User: The target is bacterial CRISPR-associated protein Cas2: MALYFLSYDLRNNRDYQKLYDELKSFGAIQVLESTWCFKRVNTSIAALRDYFKGFIDKDDGLLIDESVGWATYNSNNTPNNLP

The starting antibody Fv is: VH: QVQLQQSGPRLVRPSQTLSLTCAISGDSITSDLLAWSWIRQSPSRGLEWLGRTYYRVNWINDYAVSVKSRITVNPDTSRNQFTLQLNSVTPEDTALYYCARQGGSSEPFSFAYWGQGTLVTVSS VL: QSALTQPASVSGSPGQSITISCTGTSSDIGGSDDVSWYQQHPDKAPKVLLYDNDKRASGVSSRFSGSKSGNTASLTISGLQAEDQADYHCSSRATGRQWVFGGGTKLTVL

All structures and binding effects here are computed predictions, not measurements.

Numbering along each chain, with H: for heavy, L: for light and no prefix for the target, what do H:Leu33 to Val, L:Asp34 to Gln and L:Arg93 to His do to affinity?

Advisor: H:Leu33 rests against Phe26 and Tyr51, while L:Asp34 forms a salt bridge with Lys18, which L:Arg93 also touches. Together the substitutions sharply lower predicted affinity, so the starting design remains the template. No reliable binding arrangement emerges, and the cause cannot be traced to any one change.

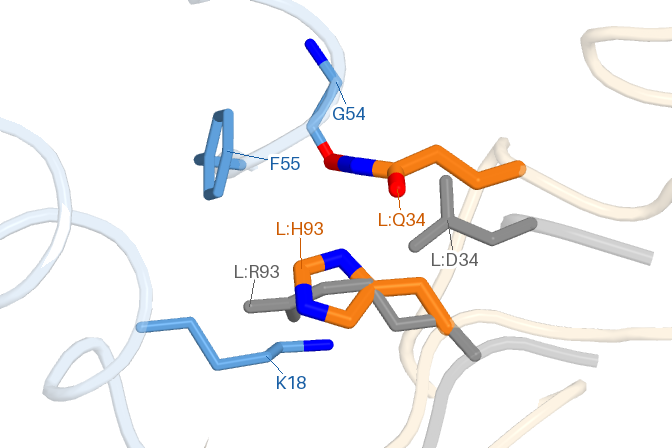
L:Arg93 to His and L:Asp34 to Gln, with old side chains gray, new ones orange, and target Lys18, Gly54 and Phe55 blue. Dashes in these pictures mark polar contacts in a single prediction; the text goes by what most predictions agree on, which may be fewer bonds.

User: Should I prioritize H:Leu33 to Phe, H:Phe109 to Trp and L:Thr95 to Ser?

Advisor: H:Leu33 touches Phe26 and Tyr51, H:Phe109 meets Phe55, and L:Thr95 has no lasting contact. Yes, predicted binding rises, and this becomes the template. H:Phe33 additionally reaches Ala47 and Leu48, while H:Trp109 adds Lys18 and a hydrogen bond to the Gly54 backbone. Fuller hydrophobic packing may help, though no substitution is isolated.

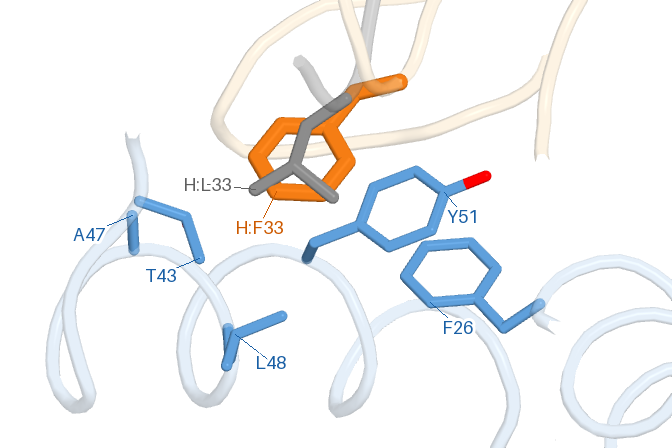
H:Leu33 to Phe beside Phe26, Ala47, Leu48 and Tyr51.

User: Does a variant with H:Tyr55 to Asp, H:Arg56 to Asn and L:Ser32 to Lys retain, exceed or fall short of the template's binding?

Advisor: H:Arg56, in CDR-H2, pairs with Glu22, lies against Ser25 and Phe26, hydrogen-bonds to Tyr51 and makes a backbone hydrogen bond with Arg40. H:Tyr55 grazes Arg40, and L:Ser32 grazes Lys18. Predicted binding falls far short. The complex is too uncertain to interpret, but losing the arginine's network is a plausible cause.

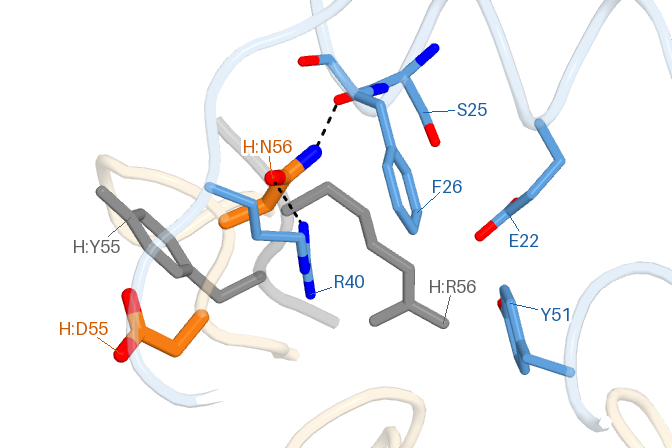
H:Arg56 to Asn and H:Tyr55 to Asp near Glu22, Arg40 and Tyr51.

User: Classify H:Trp109 to Phe: enhancing, neutral or detrimental?

Advisor: This CDR-H3 tryptophan touches Lys18 and Phe55 and bonds to the Gly54 backbone. The reversion is predicted to be enhancing and joins the template. Phenylalanine keeps the packing without the hydrogen bond, so the smaller ring may simply fit better.

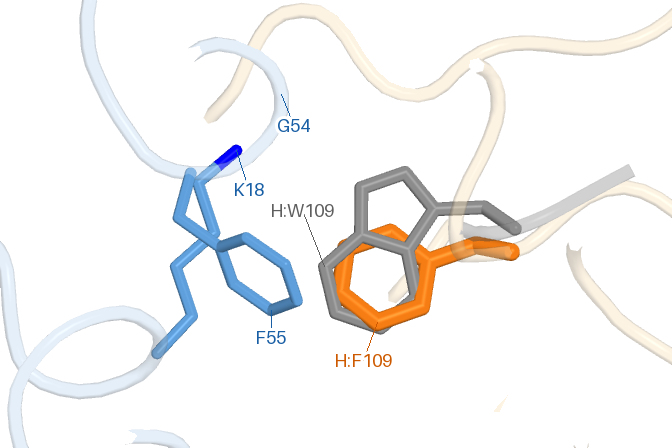
H:Trp109 to Phe beside Lys18, Gly54 and Phe55.

User: What do L:Ser32 to His, L:Asn53 to Asp and L:Arg93 to Tyr do to affinity?

Advisor: L:Ser32 brushes Arg14 and Lys18, L:Asn53 has no stable partner, and L:Arg93 leans on Lys18. Predicted affinity rises, and all three enter the template. L:His32 hydrogen-bonds to Lys18, both new rings pack against it, and L:Ser95 gains a hydrogen bond to Asp15. L:Asp53 makes no consistent contact. Less positive charge around Lys18 may contribute.

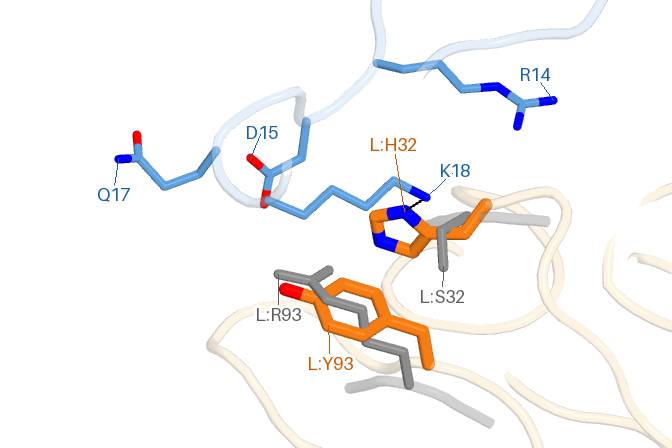
L:Ser32 to His and L:Arg93 to Tyr near Arg14, Asp15 and Lys18.

User: Should I prioritize H:Asp32 to Glu, L:Gly31 to Tyr and L:Asp34 to Leu?

Advisor: H:Asp32 pairs with Arg40 and L:Asp34 with Lys18, while the L:Gly31 backbone bonds to Arg14. No, predicted binding falls steeply. H:Glu32 keeps its salt bridge and adds Thr43, but L:Tyr31 trades the Arg14 bond for contact with Asp15. L:Leu34 merely touches Lys18, which also loses its L:His32 hydrogen bond and L:Tyr93 packing. Depriving that lysine of polar partners is probably costly.

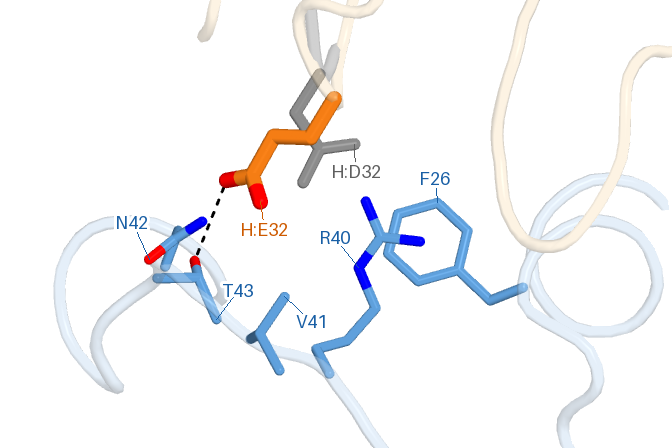
H:Asp32 to Glu beside Arg40 and Thr43.

User: Does H:Phe33 to Leu retain, exceed or fall short of the template's binding?

Advisor: This CDR-H1 ring covers Phe26, Ala47, Leu48 and Tyr51, all on helices. Leucine is predicted to fall short. It misses Ala47 and Leu48, and H:Arg56 loses its Arg40 bond, although the light chain gains contacts with Lys58. This suggests that the ring helps by spanning the whole hydrophobic patch.

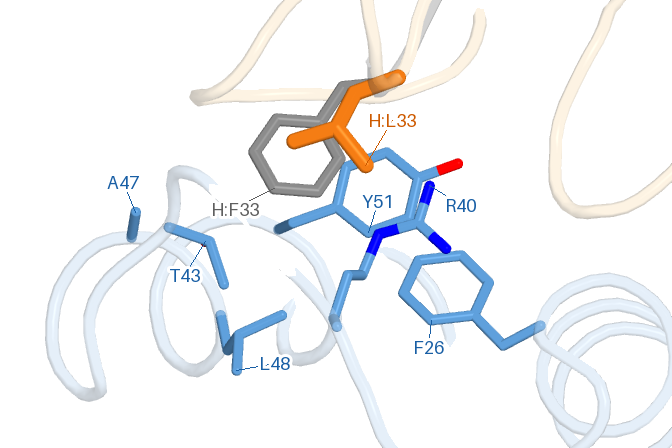
H:Phe33 to Leu beside Phe26, Ala47, Leu48 and Tyr51.

User: How would you classify H:Gly104 to Glu?

Advisor: The glycine only skims Tyr51. The predicted effect is neutral, so the template stays. Glutamate also hardly reaches Tyr51, suggesting a peripheral position, and new light-chain contacts with Lys58 bring no evident benefit.

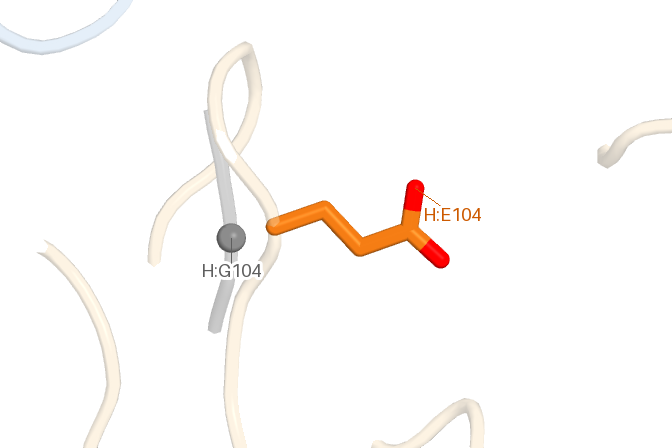
H:Gly104 to Glu, with no target residue near enough to draw.

User: What does H:Arg56 to Lys do to affinity?

Advisor: The arginine engages Glu22, Ser25, Phe26, Arg40 and Tyr51. Lysine greatly lowers predicted affinity. It still lies against Ser25 and Phe26, near the positive Arg40, but loses the Glu22 salt bridge and the hydrogen bonds. Charge alone seems insufficient without the reach and bonding geometry of arginine's guanidinium group.

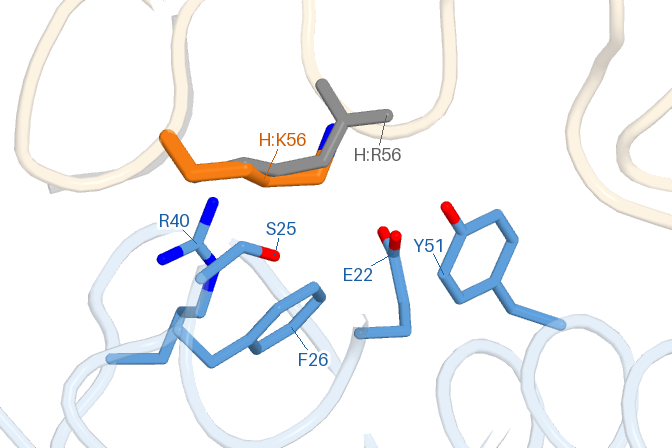
H:Arg56 to Lys among Glu22, Ser25, Phe26, Arg40 and Tyr51.

User: Should I prioritize H:Ile60 to Leu?

Advisor: H:Ile60 sits against Ser25. There is no particular reason to, as predicted binding is about the same, and the template keeps isoleucine. Leucine makes the same contact, which apparently tolerates either shape.

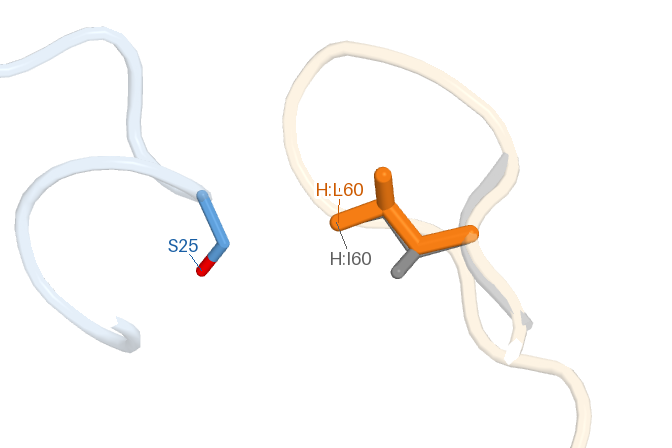
H:Ile60 to Leu beside Ser25.

User: Does H:Arg56 to Ser retain, exceed or fall short of the template's binding?

Advisor: The arginine links Glu22 with Ser25, Phe26, Arg40 and Tyr51. Serine falls far short in the predictions. It hydrogen-bonds to Arg40 and the Ser25 backbone, and H:Tyr54 picks up Glu22. These bonds apparently cannot replace the arginine's packing and salt bridge, and L:Arg97 also loses its salt bridge with Asp21.

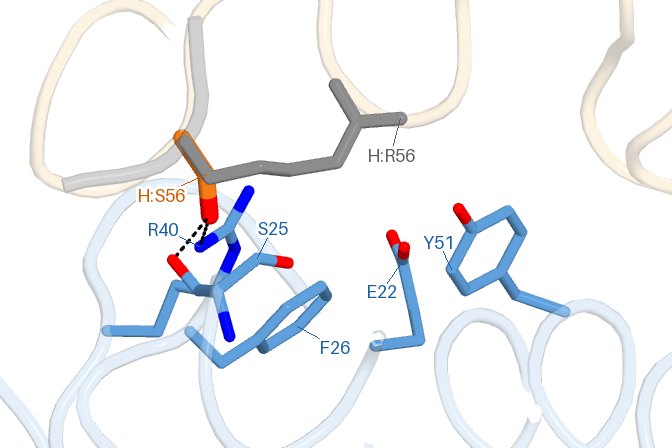
H:Arg56 to Ser among Glu22, Ser25, Phe26, Arg40 and Tyr51.

User: Is H:Val57 to Met enhancing, neutral or detrimental?

Advisor: The valine touches Phe26 and bonds to Ser25, backbone to backbone. Methionine is predicted to be neutral and is not carried forward. It keeps those contacts and reaches Gly27 and Pro83, while the light chain adds contacts with Lys58. The backbone bond, available to either residue, may matter more than extra reach.

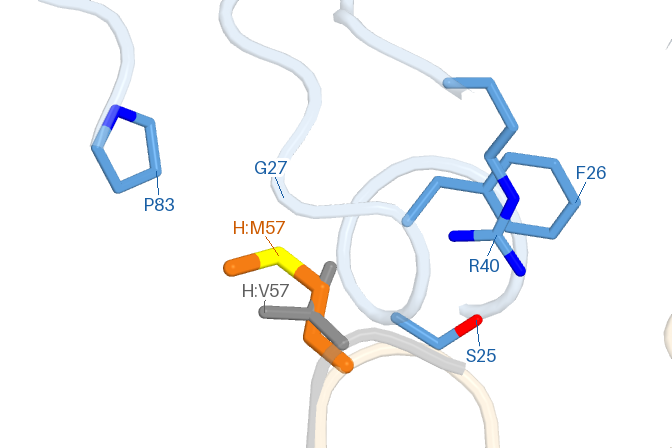
H:Val57 to Met near Ser25, Phe26, Gly27 and Pro83.

User: What does H:Phe33 to Asn do to affinity?

Advisor: The ring spans Phe26, Ala47, Leu48 and Tyr51. Asparagine lowers predicted affinity severely. It retains only Tyr51, and the H:Arg56 bond to Arg40 disappears. A small polar side chain probably leaves this hydrophobic surface poorly covered.

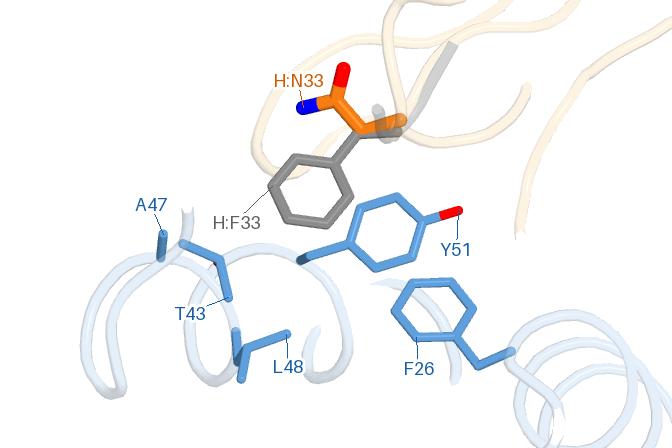
H:Phe33 to Asn beside Phe26, Ala47, Leu48 and Tyr51.

User: Should I prioritize H:Arg56 to Gln, H:Val57 to Tyr and L:Asp54 to Asn?

Advisor: H:Arg56 holds its network around Glu22, H:Val57 meets Ser25 and Phe26, and L:Asp54 pairs with Lys58. No, predicted binding drops sharply, with no dependable complex to inspect. The single substitutions at H:Arg56 suggest that its loss could be enough, though the other changes may contribute.

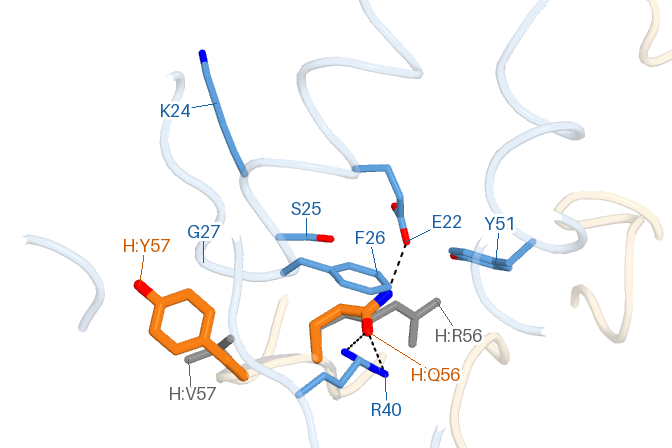
H:Arg56 to Gln and H:Val57 to Tyr near Glu22, Ser25, Phe26 and Arg40.

User: Does combining H:Gln102 to Asn, H:Glu107 to Gly and H:Phe109 to Trp retain, exceed or fall short of the template's binding?

Advisor: Of these, only H:Phe109 consistently touches the target, at Lys18 and Phe55. The variant retains about the same predicted binding, leaving the template unchanged. H:Trp109 restores the Gly54 bond, the light chain gains bonds to Lys58, and L:Arg97 loses its packing against Asp21. Tryptophan was less favorable earlier, and the contacts do not settle why no net cost appears here.

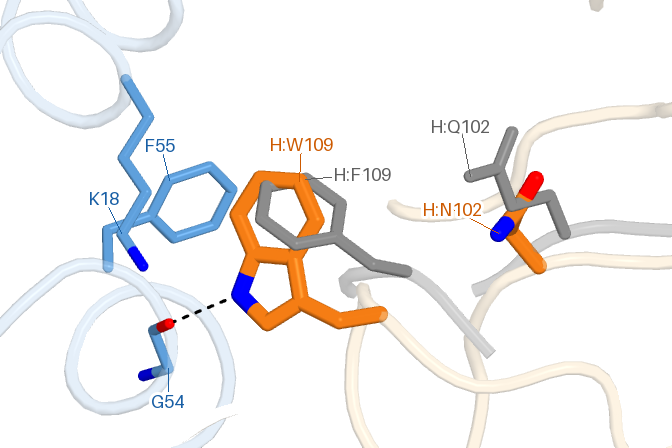
H:Phe109 to Trp and H:Gln102 to Asn with Lys18, Gly54 and Phe55.

User: Classify the combination of H:Asp32 to Gln, H:Phe33 to Trp and L:His32 to Asp.

Advisor: H:Asp32 pairs with Arg40, H:Phe33 covers the hydrophobic patch, and L:His32 bonds to Lys18. The predicted effect is strongly detrimental. H:Gln32 trades the salt bridge for hydrogen bonds to Arg40 and the Asn42 backbone, and H:Trp33 misses Phe26. L:Asp32 gains a salt bridge with Lys18, but L:Asp33 loses its own with Arg14, and L:Ser95 releases Asp15. Any of these losses could matter.

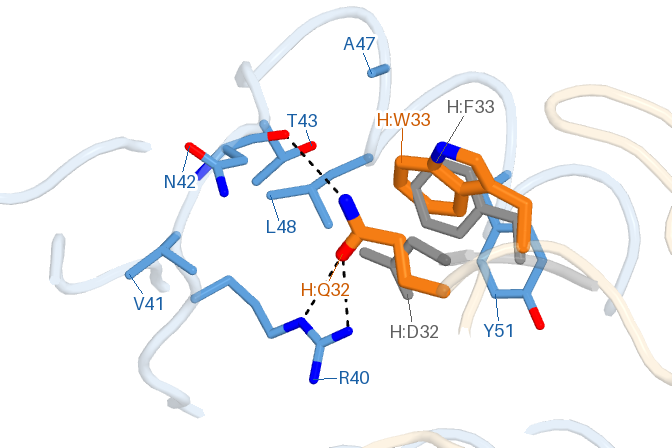
H:Phe33 to Trp and H:Asp32 to Gln near Arg40, Asn42, Ala47, Leu48 and Tyr51.

User: Which design is best overall, and what does this target want from a binder?

Advisor: The best carries H:Leu33 to Phe, L:Ser32 to His, L:Asn53 to Asp, L:Arg93 to Tyr and L:Thr95 to Ser. Its interface is confidently modelled, and it is predicted to bind far better than the start: VH: QVQLQQSGPRLVRPSQTLSLTCAISGDSITSDFLAWSWIRQSPSRGLEWLGRTYYRVNWINDYAVSVKSRITVNPDTSRNQFTLQLNSVTPEDTALYYCARQGGSSEPFSFAYWGQGTLVTVSS VL: QSALTQPASVSGSPGQSITISCTGTSSDIGGHDDVSWYQQHPDKAPKVLLYDDDKRASGVSSRFSGSKSGNTASLTISGLQAEDQADYHCSSYASGRQWVFGGGTKLTVL

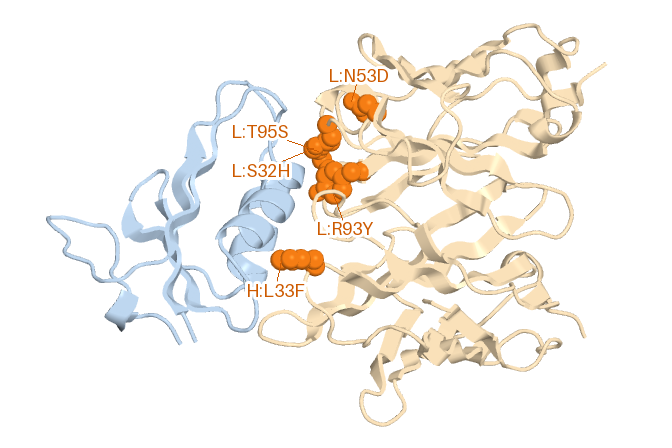
The final complex, with the target pale blue, the binder pale orange and side chains changed from the start as orange spheres.

The predictions most clearly favor H:Phe33, whose ring covers Phe26, Ala47, Leu48 and Tyr51, and H:Arg56, which combines packing and hydrogen bonds with a salt bridge to Glu22. They also prefer H:Phe109 to tryptophan against Lys18 and Phe55 in the direct comparison.

On evidence from combined substitutions only, they favor surrounding Lys18 with the acidic L:Asp34 and the rings of L:His32 and L:Tyr93. The modelled interface also matches opposite charges: H:Asp32 with Arg40, L:Asp33 with Arg14, L:Asp54 with Lys58 and L:Arg97 with Asp21.

The predictions argue against replacing H:Arg56, even with lysine, against smaller or polar replacements for H:Phe33, and probably against removing the acids facing Lys18 and Arg40. H:Val57, H:Ile60 and H:Gly104 tolerate the substitutions tried without benefit, and added contacts alone do not ensure stronger predicted binding.